# A nanobody against caltractin

The surface this nanobody covers on caltractin, a calcium-binding EF-hand protein taken here from Archelosauria, centres on a hydrophobic pocket between helices of the C-terminal domain. The footprint spreads over the pocket's glutamate-bearing rim, the C-terminal tail and a stretch near the N terminus.

Target sequence: MASNYRKAGLGAVQRKKSGLKPELTEEQKQEIREAFDLFDTDGSGSIDVKELKVAMRALGFEPKKEEIKKMIADIDKEGNGTIDFEVFLAMMTQKMSEKDSKEEILKAFRLFDDDGTGKISFKNLKRVAKELGENLTDEELQEMIDEADRDGDGEVNEQEFLRIMKKTSLY

Starting nanobody: EVQLVESGGGLVQTGDSLRLSCAASGSIFRTFLIAWFRQAPGKQRELVARVLGDGNRVYADFAKVRFTISRDTAKQTVYLQMSSLRPEDTAVYYCAVGFWNRDYWGQGTQVTVSS

This is the structural model for those sequences.
């Protein structure tokens, strides 16, 4: 029922809108501003696209050469050779959101995999469910494992966990 | 089972602030996704804000300047601070929590903003 429940038990279920954008904290915005300002040495409000890789490294990213080329092609469509702050902010907002989402999911994975095997077992899931105050039966817990377990080994690896966690209607 | 109880709604005037609370049973801060949704009369339920684990926050466009999601680990409570309220913010506000691919919803709290 959860998958069809977007309309039924909770009124009209809001489909995820493709245009929703994550919002950065003020601390994150300030970090982005500082990184940009480091390379905007003449105060023009723009930096050279050649500085993009270094500016991203100042924010803790390690972009590959192919990523930088694609990013420049996407943002410098007019061939001006510069990036203004608004464009830089939009790019870094997306990059930080992607990193933060993946890191949070992997943090949750480690809460389940407390014995460090690299996979979430039935035992791990049962323990976490109990700690959360859930009254799930063994059958329900097994169904949760089966839903996530794409390779059929009876346990859930990081990629399977990432996939199942993104299926919630709250994402 | 996880139970969520919203509170703090009410009738307010345009321009006012309100803080909604969502109290939870159990240790919801181990839950990956915590969110607020709202549903105005005759409209579909829509995301207001969500927080991923301890850090990443996402806001709908209408909320990103005026609303703030936060949490208090010690009290097992999630908040939605709403400021500069407008009549179009009138809705039932719901707290929701994700666990694995499961969603848990509160019963909602009414917010009514008069002109």
């Amino acid at each position: 029922m959860a998958s069809n429940y977007r309309k039924a038990g909770l009124g009209a279920v809001q489909r995820k809108k493709s245009g929703l954008k994550p919002e950065l904290t003020e601390e994150q915005k300030q970090e982005i501003r500082e990184a940009f300002d480091l390379f905007d040495t003449d105060g023009s409000g723009s930096i050279d696209v050649k500085e993009l890789k270094v500016a991203m490294r100042a924010l803790g990213f390690e972009p590959k050469k192919e990523e930088i080329k694609k990013m420049i092609a996407d943002i410098d469509k007019e061939g001006n050779g510069t990036i203004d702050f608004e464009v830089f902010l939009a790019m870094m907002t997306q990059k930080m959101s992607e990193k933060d989402s993946k890191e949070e999911i992997l943090k949750a994975f480690r809460l389940f995999d407390d014995d460090g095997t690299g996979k979430i077992s039935f035992k791990n899931l049962k323990r976490v469910a109990k700690e959360l105050g859930e009254n799930l039966t063994d059958e329900e817990l097994q169904e949760m494992i089966d839903e996530a377990d794409r390779d059929g080994d009876g346990e859930v690896n990081e990629q399977e966990f990432l996939r199942i966690m993104k299926k919630t209607s709250l994402y | 089972e996880v139970q969520l109880v919203e509170s703090g709604g009410g009738l307010v005037q345009t321009g006012d602030s309100l803080r909604l609370s969502c109290a939870a049973s159990g240790s919801i801060f181990r839950t990956f996704l915590i969110a607020w949704f709202r549903q105005a009369p005759g409209k579909q339920r829509e995301l207001v804000a969500r927080v991923l684990g301890d850090g990443n926050r996402v806001y709908a466009d209408f909320a990103k300047v005026r609303f703030t999601i936060s949490r208090d680990t010690a009290k097992q409570t999630v908040y939605l601070q709403m400021s500069s309220l407008r009549p179009e913010d009138t809705a039932v506000y719901y707290c929701a929590v994700g666990f694995w691919n499961r969603d848990y919803w509160g019963q909602g709290t009414q917010v009514t903003v008069s002109s």

The structures and outcomes all come from prediction, with no assay behind them. Numbering runs sequentially along each chain, not by an antibody scheme.

At the start, the binder's CDR3 puts Trp100 in the pocket with Phe99 beside it, while its Leu33 and Phe37 rest on the target's Leu170. Each variant is built on the working design, the best so far. Changed residues are always the binder's, and the partners they touch are the target's.

## F32L, G98I and D103E

In CDR1, Phe32 packs against Ile105, Met165 and Tyr171. In CDR3, Gly98 grazes the tail and Asp103 hydrogen-bonds to Thr168 and Ser169.

Against the starting design, this variant is predicted to bind about equally well, and it is set aside. The pose shifts: Leu32 meets Leu132, Ile98 lies along the tail, and Glu103 keeps bonding to Ser169 while pairing with Arg15. Gains and losses may simply cancel.

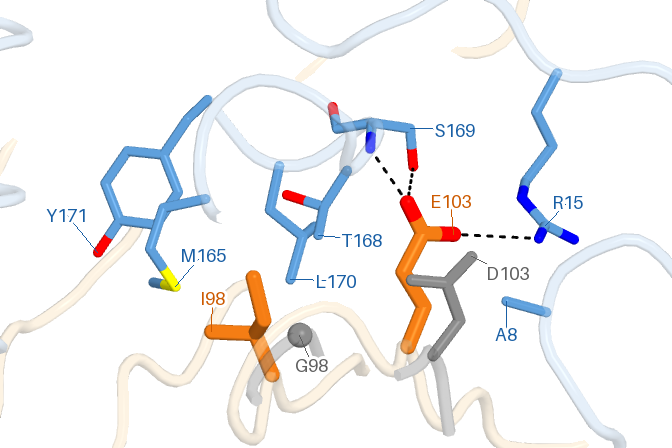
D103E and G98I near the target's Arg15, Met165 and Thr168 to Tyr171, with old side chains gray, new ones orange and target residues blue. In every panel, a dashed line is a polar contact in that particular model; the description keeps to bonds found in a majority of the models.

## I28S and T31Y

Both changes fall in CDR1, where Ile28 has no lasting contact and Thr31 only brushes Leu132.

Predicted binding moves upward, and this becomes the working design. The binder resettles, with Tyr31 against Leu111 and Glu131 and Ser28 just reaching Glu131. An aromatic ring plausibly covers rim surface that threonine is too short to reach, though neither change is tried alone.

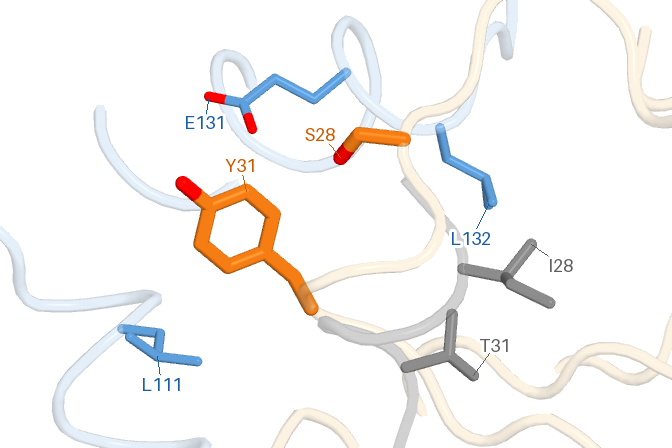
T31Y and I28S beside the target's Leu111, Glu131 and Leu132.

## R50I and N56V

In CDR2, Arg50 lies against Tyr171, and Asn56 sits at the edge of Glu104.

The predicted effect of the pair is weaker binding, so the working design stays. Val56 finds Asp100, but Ile50 gives up Tyr171 and scarcely reaches Leu170. Position 50 may need arginine's length, and valine offers little to an acidic patch.

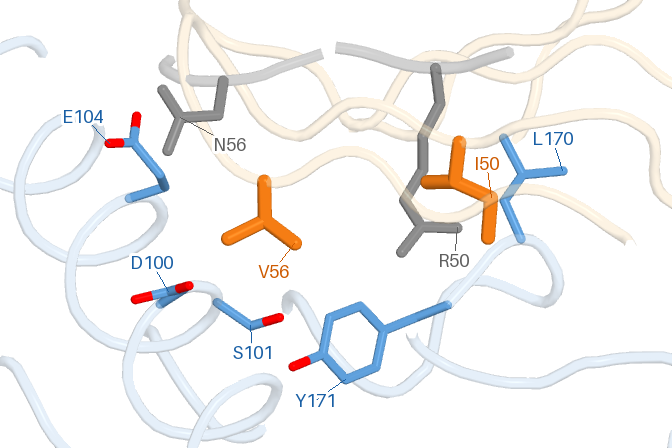
N56V and R50I with the target's Asp100, Glu104, Leu170 and Tyr171.

## Y31R and R50V

Tyr31 covers Leu111 and Glu131 on the rim, while Arg50 meets Tyr171 on the tail.

The prediction comes out far worse than for the working design, and the variant is dropped. No reliable pose emerges, so there are no new contacts to read. Removing two separate supports at once may be too much.

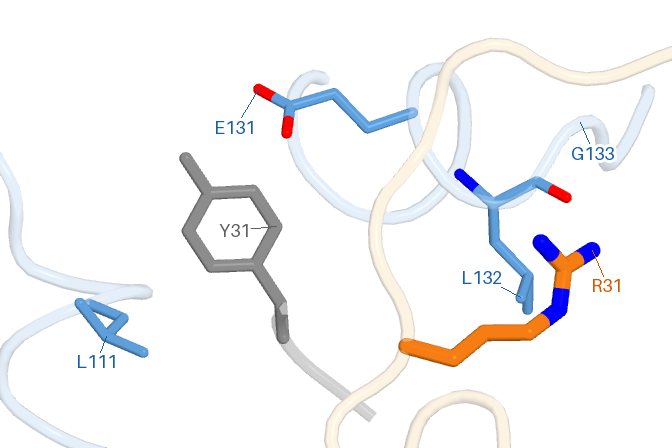
Y31R near the target's Leu111, Glu131 and Leu132, with the variant laid onto the earlier design's pose.

## R57E

This change reverses the charge of CDR2's Arg57, which has no persistent partner on the target.

With R57E, the binder's modelled hold is stronger, and the change is carried forward. Glu57 only skims Lys16 and Ser18, but the binder's Asn56 now hydrogen-bonds to Glu104 and its Val58 packs on Leu20. The target's N-terminal stretch is rich in lysine and arginine, so an acid probably sits beside it more comfortably than another positive charge.

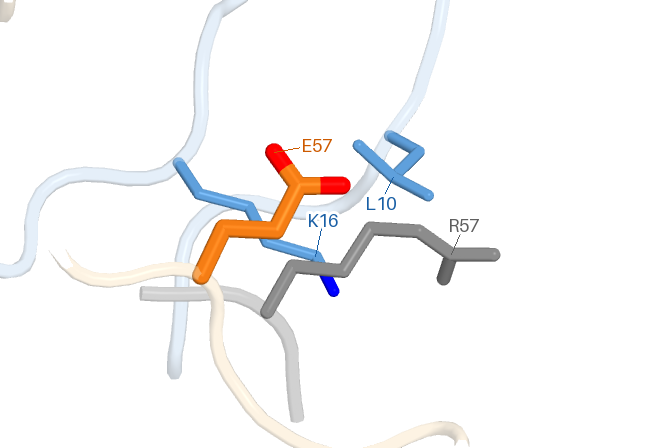
R57E with the target's Leu10 and Lys16.

## G26S, F99Y and D103E

Gly26 in CDR1 hovers near Glu131 to Gly133. Phe99 nestles among Phe112, Leu125, Val128, Ala129, Leu132 and Met144, and Asp103 bonds to Thr168 and Ser169.

Modelling suggests that the binder gains affinity, and all three changes join the working design. Ser26 hydrogen-bonds to the backbone of Leu132, and Glu103 holds Ser169. Tyr99 keeps Phe112, Leu132 and Met144 and adds a hydrogen bond to Glu134, which also gains a salt bridge from the binder's Arg102. Tyrosine seems suited to the boundary between a greasy pocket and an acidic rim, but the credit cannot be divided.

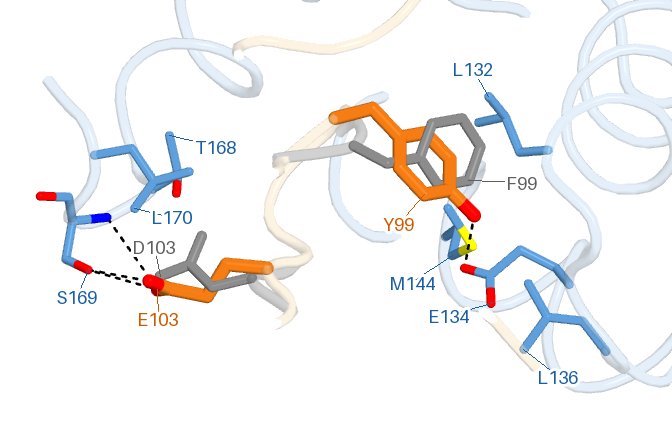
F99Y and D103E with the target's Leu132, Glu134, Met144, Ser169 and Leu170.

## L52F and G53Y

These changes put two rings into CDR2, where Leu52 touches Ile105 and Gly53 has no regular contact.

Compared with the working design, the variant is expected to bind about as well, and it is not kept. Phe52 meets Glu104 and Tyr171, while Tyr53 packs on Ala108 and Met165 and bonds to Tyr171. However, the binder's Arg30 loses its salt bridge to Glu131 and its Asp54 approaches the like-charged Glu104, which may offset the added packing.

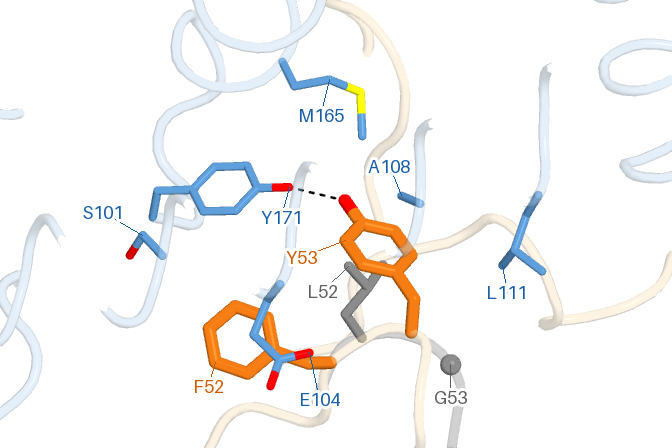
L52F and G53Y near the target's Glu104, Ala108, Met165 and Tyr171, with the old binder laid onto the new pose.

## I34V, D54S and G98L

Ile34 in CDR1 has no stable target contact. Asp54 lightly touches Arg15 and Lys107, and Gly98 grazes Leu170.

The computed direction for binding is downward, so these changes are left behind. Val34 and Ser54 stay clear of the target. Leu98 packs on Met165, Thr168 and Leu170, while the binder's Tyr104 stops packing on Glu134. Bulk at 98 brings contacts without evident benefit, much as isoleucine does, but the contacts do not identify the cause of the loss.

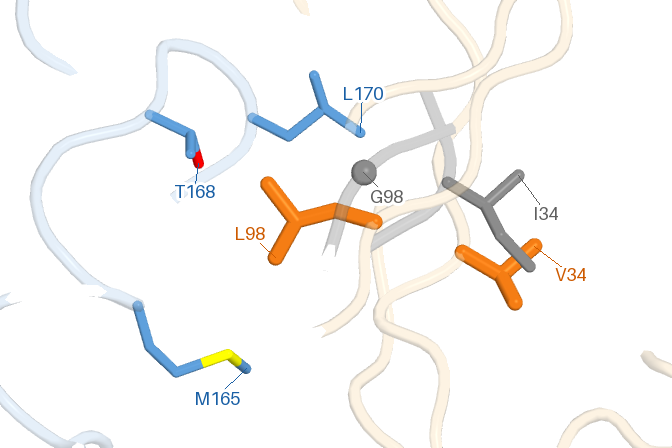
G98L and I34V, with the target's Met165, Thr168 and Leu170.

## D54S and Y99F

Asp54 again starts loosely near Arg15 and Lys107. Tyr99 packs at the pocket and offers its hydroxyl to Glu134.

Binding is predicted to weaken, and the working design stands. Ser54 has no lasting partner. Phe99 still packs well but cannot bond to Glu134, and the binder's Arg102 loses its salt bridge there too. The hydroxyl may help organize this part of the rim, although D54S could share the blame.

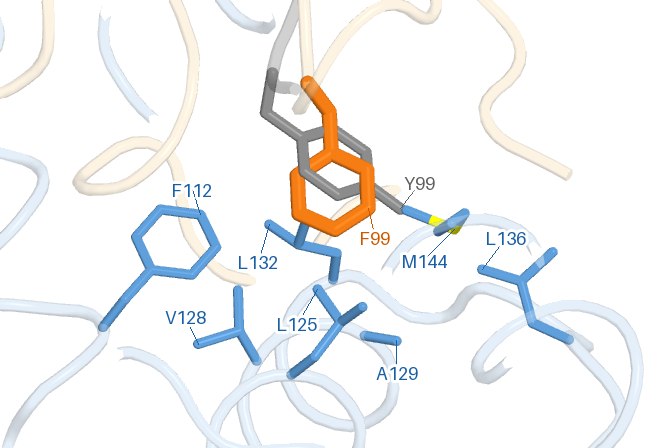
Y99F among the target's Phe112, Val128, Ala129, Leu132 and Met144.

## S26N, R30K and Y99M

Ser26 bonds to the Leu132 backbone. Its CDR1 neighbour Arg30 packs on Leu111 and pairs with Glu131, close to Arg127, while Tyr99 links the pocket to Glu134.

This variant is predicted to fare worse than the working design and is discarded. Asn26 merely brushes the rim, and Lys30 has no steady partner. Met99 keeps hydrophobic contacts, but both its bond to Glu134 and the Arg102 salt bridge are gone. Each change removes a polar link, so any could contribute.

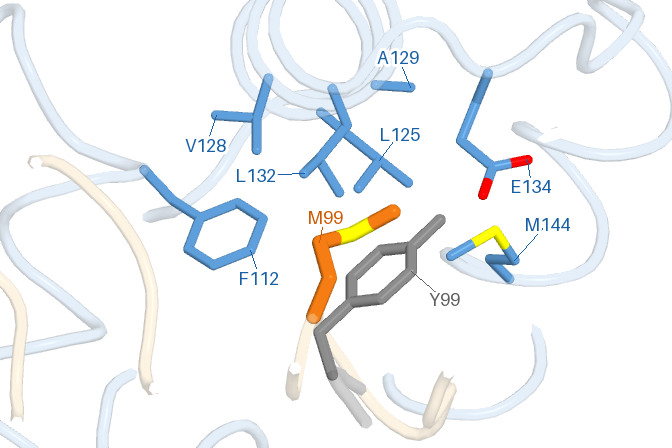
Y99M with the target's Phe112, Leu132, Glu134 and Met144.

## L52F, D54S and N101D

Leu52 rests on Ile105, and Asp54 barely reaches Arg15 and Lys107. In CDR3, Asn101 bonds to Glu147 and packs on Ile164.

The binder's computed hold is essentially unchanged, and the working design remains. Phe52 again finds Glu104 and Tyr171, Ser54 bonds to Glu104, and Asp101 trades Glu147 for contact with Lys167. This looks like an even exchange, and it shows that a design can tolerate losing Asp54 in some settings.

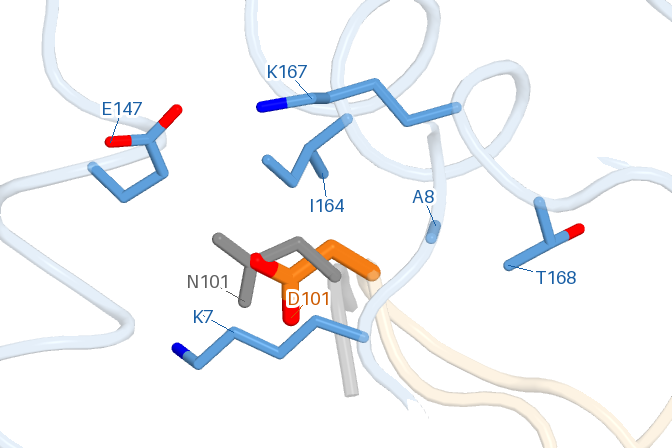
N101D near the target's Glu147, Ile164 and Lys167.

## F32W and R50V

Phe32 now packs against Leu132, and Arg50 against Tyr171.

In the model, the binder loses a great deal of affinity, and the variant is rejected. Trp32 finds no partner beyond Leu132. Val50 hardly reaches the tail, and the binder's Leu33 and Leu52 lose Leu170 and Ile105, respectively. Every variant that shortens Arg50 is predicted to do worse, which suggests that it supports the tail, though it is never changed alone.

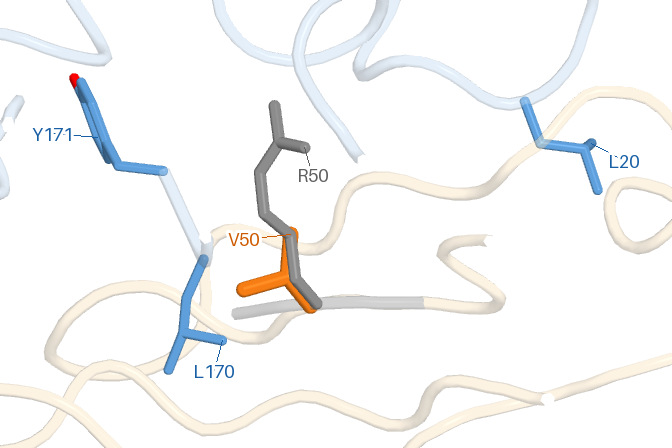
R50V with the target's Leu20, Leu170 and Tyr171.

## L33N, G98N and R102K

Leu33 packs on Leu170 and Tyr171, with Gly98 just touching Leu170. Arg102 lies across Leu136 and Met144 and pairs with Glu134.

Relative to the working design, the variant is predicted to bind worse, and it is not adopted. Asn98 bonds to Thr168, and Asn33 still touches the tail, but both put polar amides against hydrophobic Leu170. Lys102 keeps the packing without the salt bridge. Either the added polarity or the lost ion pair could explain the decline.

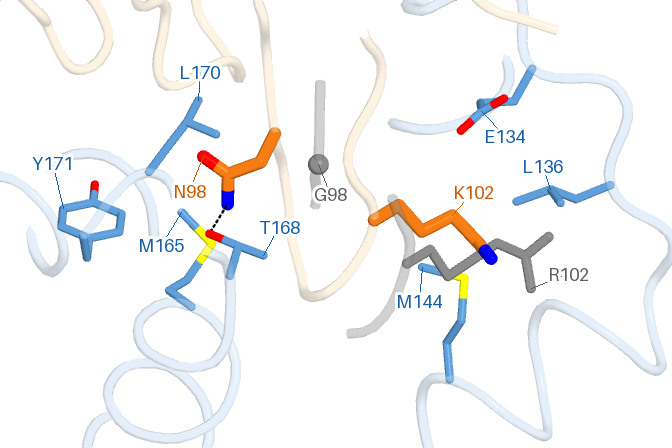
R102K and G98N with the target's Glu134, Leu136, Met144, Thr168 and Leu170.

## Y99F and R102Y

Tyr99 and Arg102 both touch Met144, and both engage Glu134, through a hydrogen bond and a salt bridge respectively.

Predicted binding falls steeply, so the working design is retained. The model cannot place this variant with confidence. Losing both links to Glu134 is a plausible cause, but the starting design manages without them, so a poor fit of tyrosine at 102 may also matter.

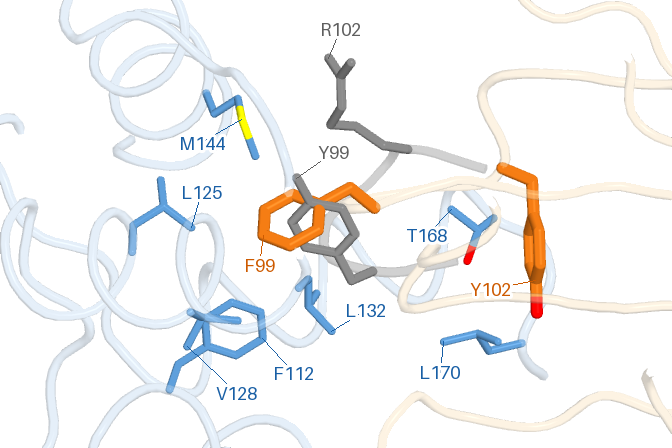
Y99F and R102Y with the target's Phe112, Leu132, Met144 and Leu170.

## E103V

Glu103 hydrogen-bonds to the side chain and backbone of Ser169 and packs on Leu170.

The model predicts weaker binding, and glutamate stays. Val103 packs on Thr168 and Leu170 but forms neither bond. Since this is the only change, it argues that the position needs a hydrogen-bond acceptor, which aspartate and glutamate both supply.

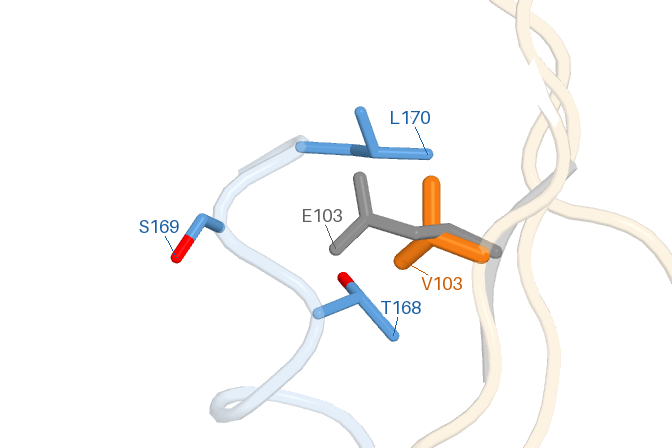
E103V beside the target's Thr168, Ser169 and Leu170.

## What this target wants from a binder

The best design carries G26S, I28S, T31Y, R57E, F99Y and D103E. It is predicted to bind far better than the start, with moderate confidence in the modelled interface.

Final nanobody: EVQLVESGGGLVQTGDSLRLSCAASSSSFRYFLIAWFRQAPGKQRELVARVLGDGNEVYADFAKVRFTISRDTAKQTVYLQMSSLRPEDTAVYYCAVGYWNREYWGQGTQVTVSS

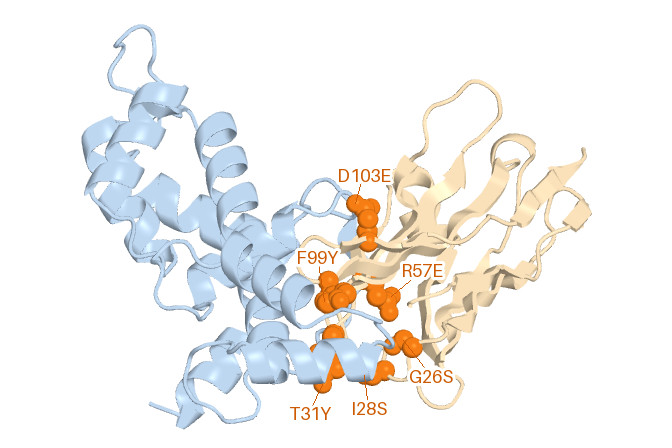
The final complex, with the target pale blue, the binder pale orange and the side chains that differ from the start as orange spheres.

The modelled interface centres on the binder's Trp100, enclosed by target residues including Phe112, Leu125, Met144, Phe161 and Ile164, though no variant tests an alternative. Around it, the predictions favor side chains that combine packing with polar bonds: Tyr99 and Arg102 toward the target's Glu134, and Ser26, Arg30 and Tyr31 along its Leu111, Glu131 and Leu132.

For the target's tail, they favor hydrophobic Leu33, long Arg50 and an acid at binder position 103. Near its basic N-terminal stretch, they favor glutamate over arginine at binder position 57. Only the preferences at 57 and 103 rest on single changes.

The predictions argue against shortening Arg50, removing the links to the target's Glu134, or making position 103 hydrophobic. Added bulk at binder positions 52, 53 and 98 makes new contacts but brings no predicted gain in the combinations tried.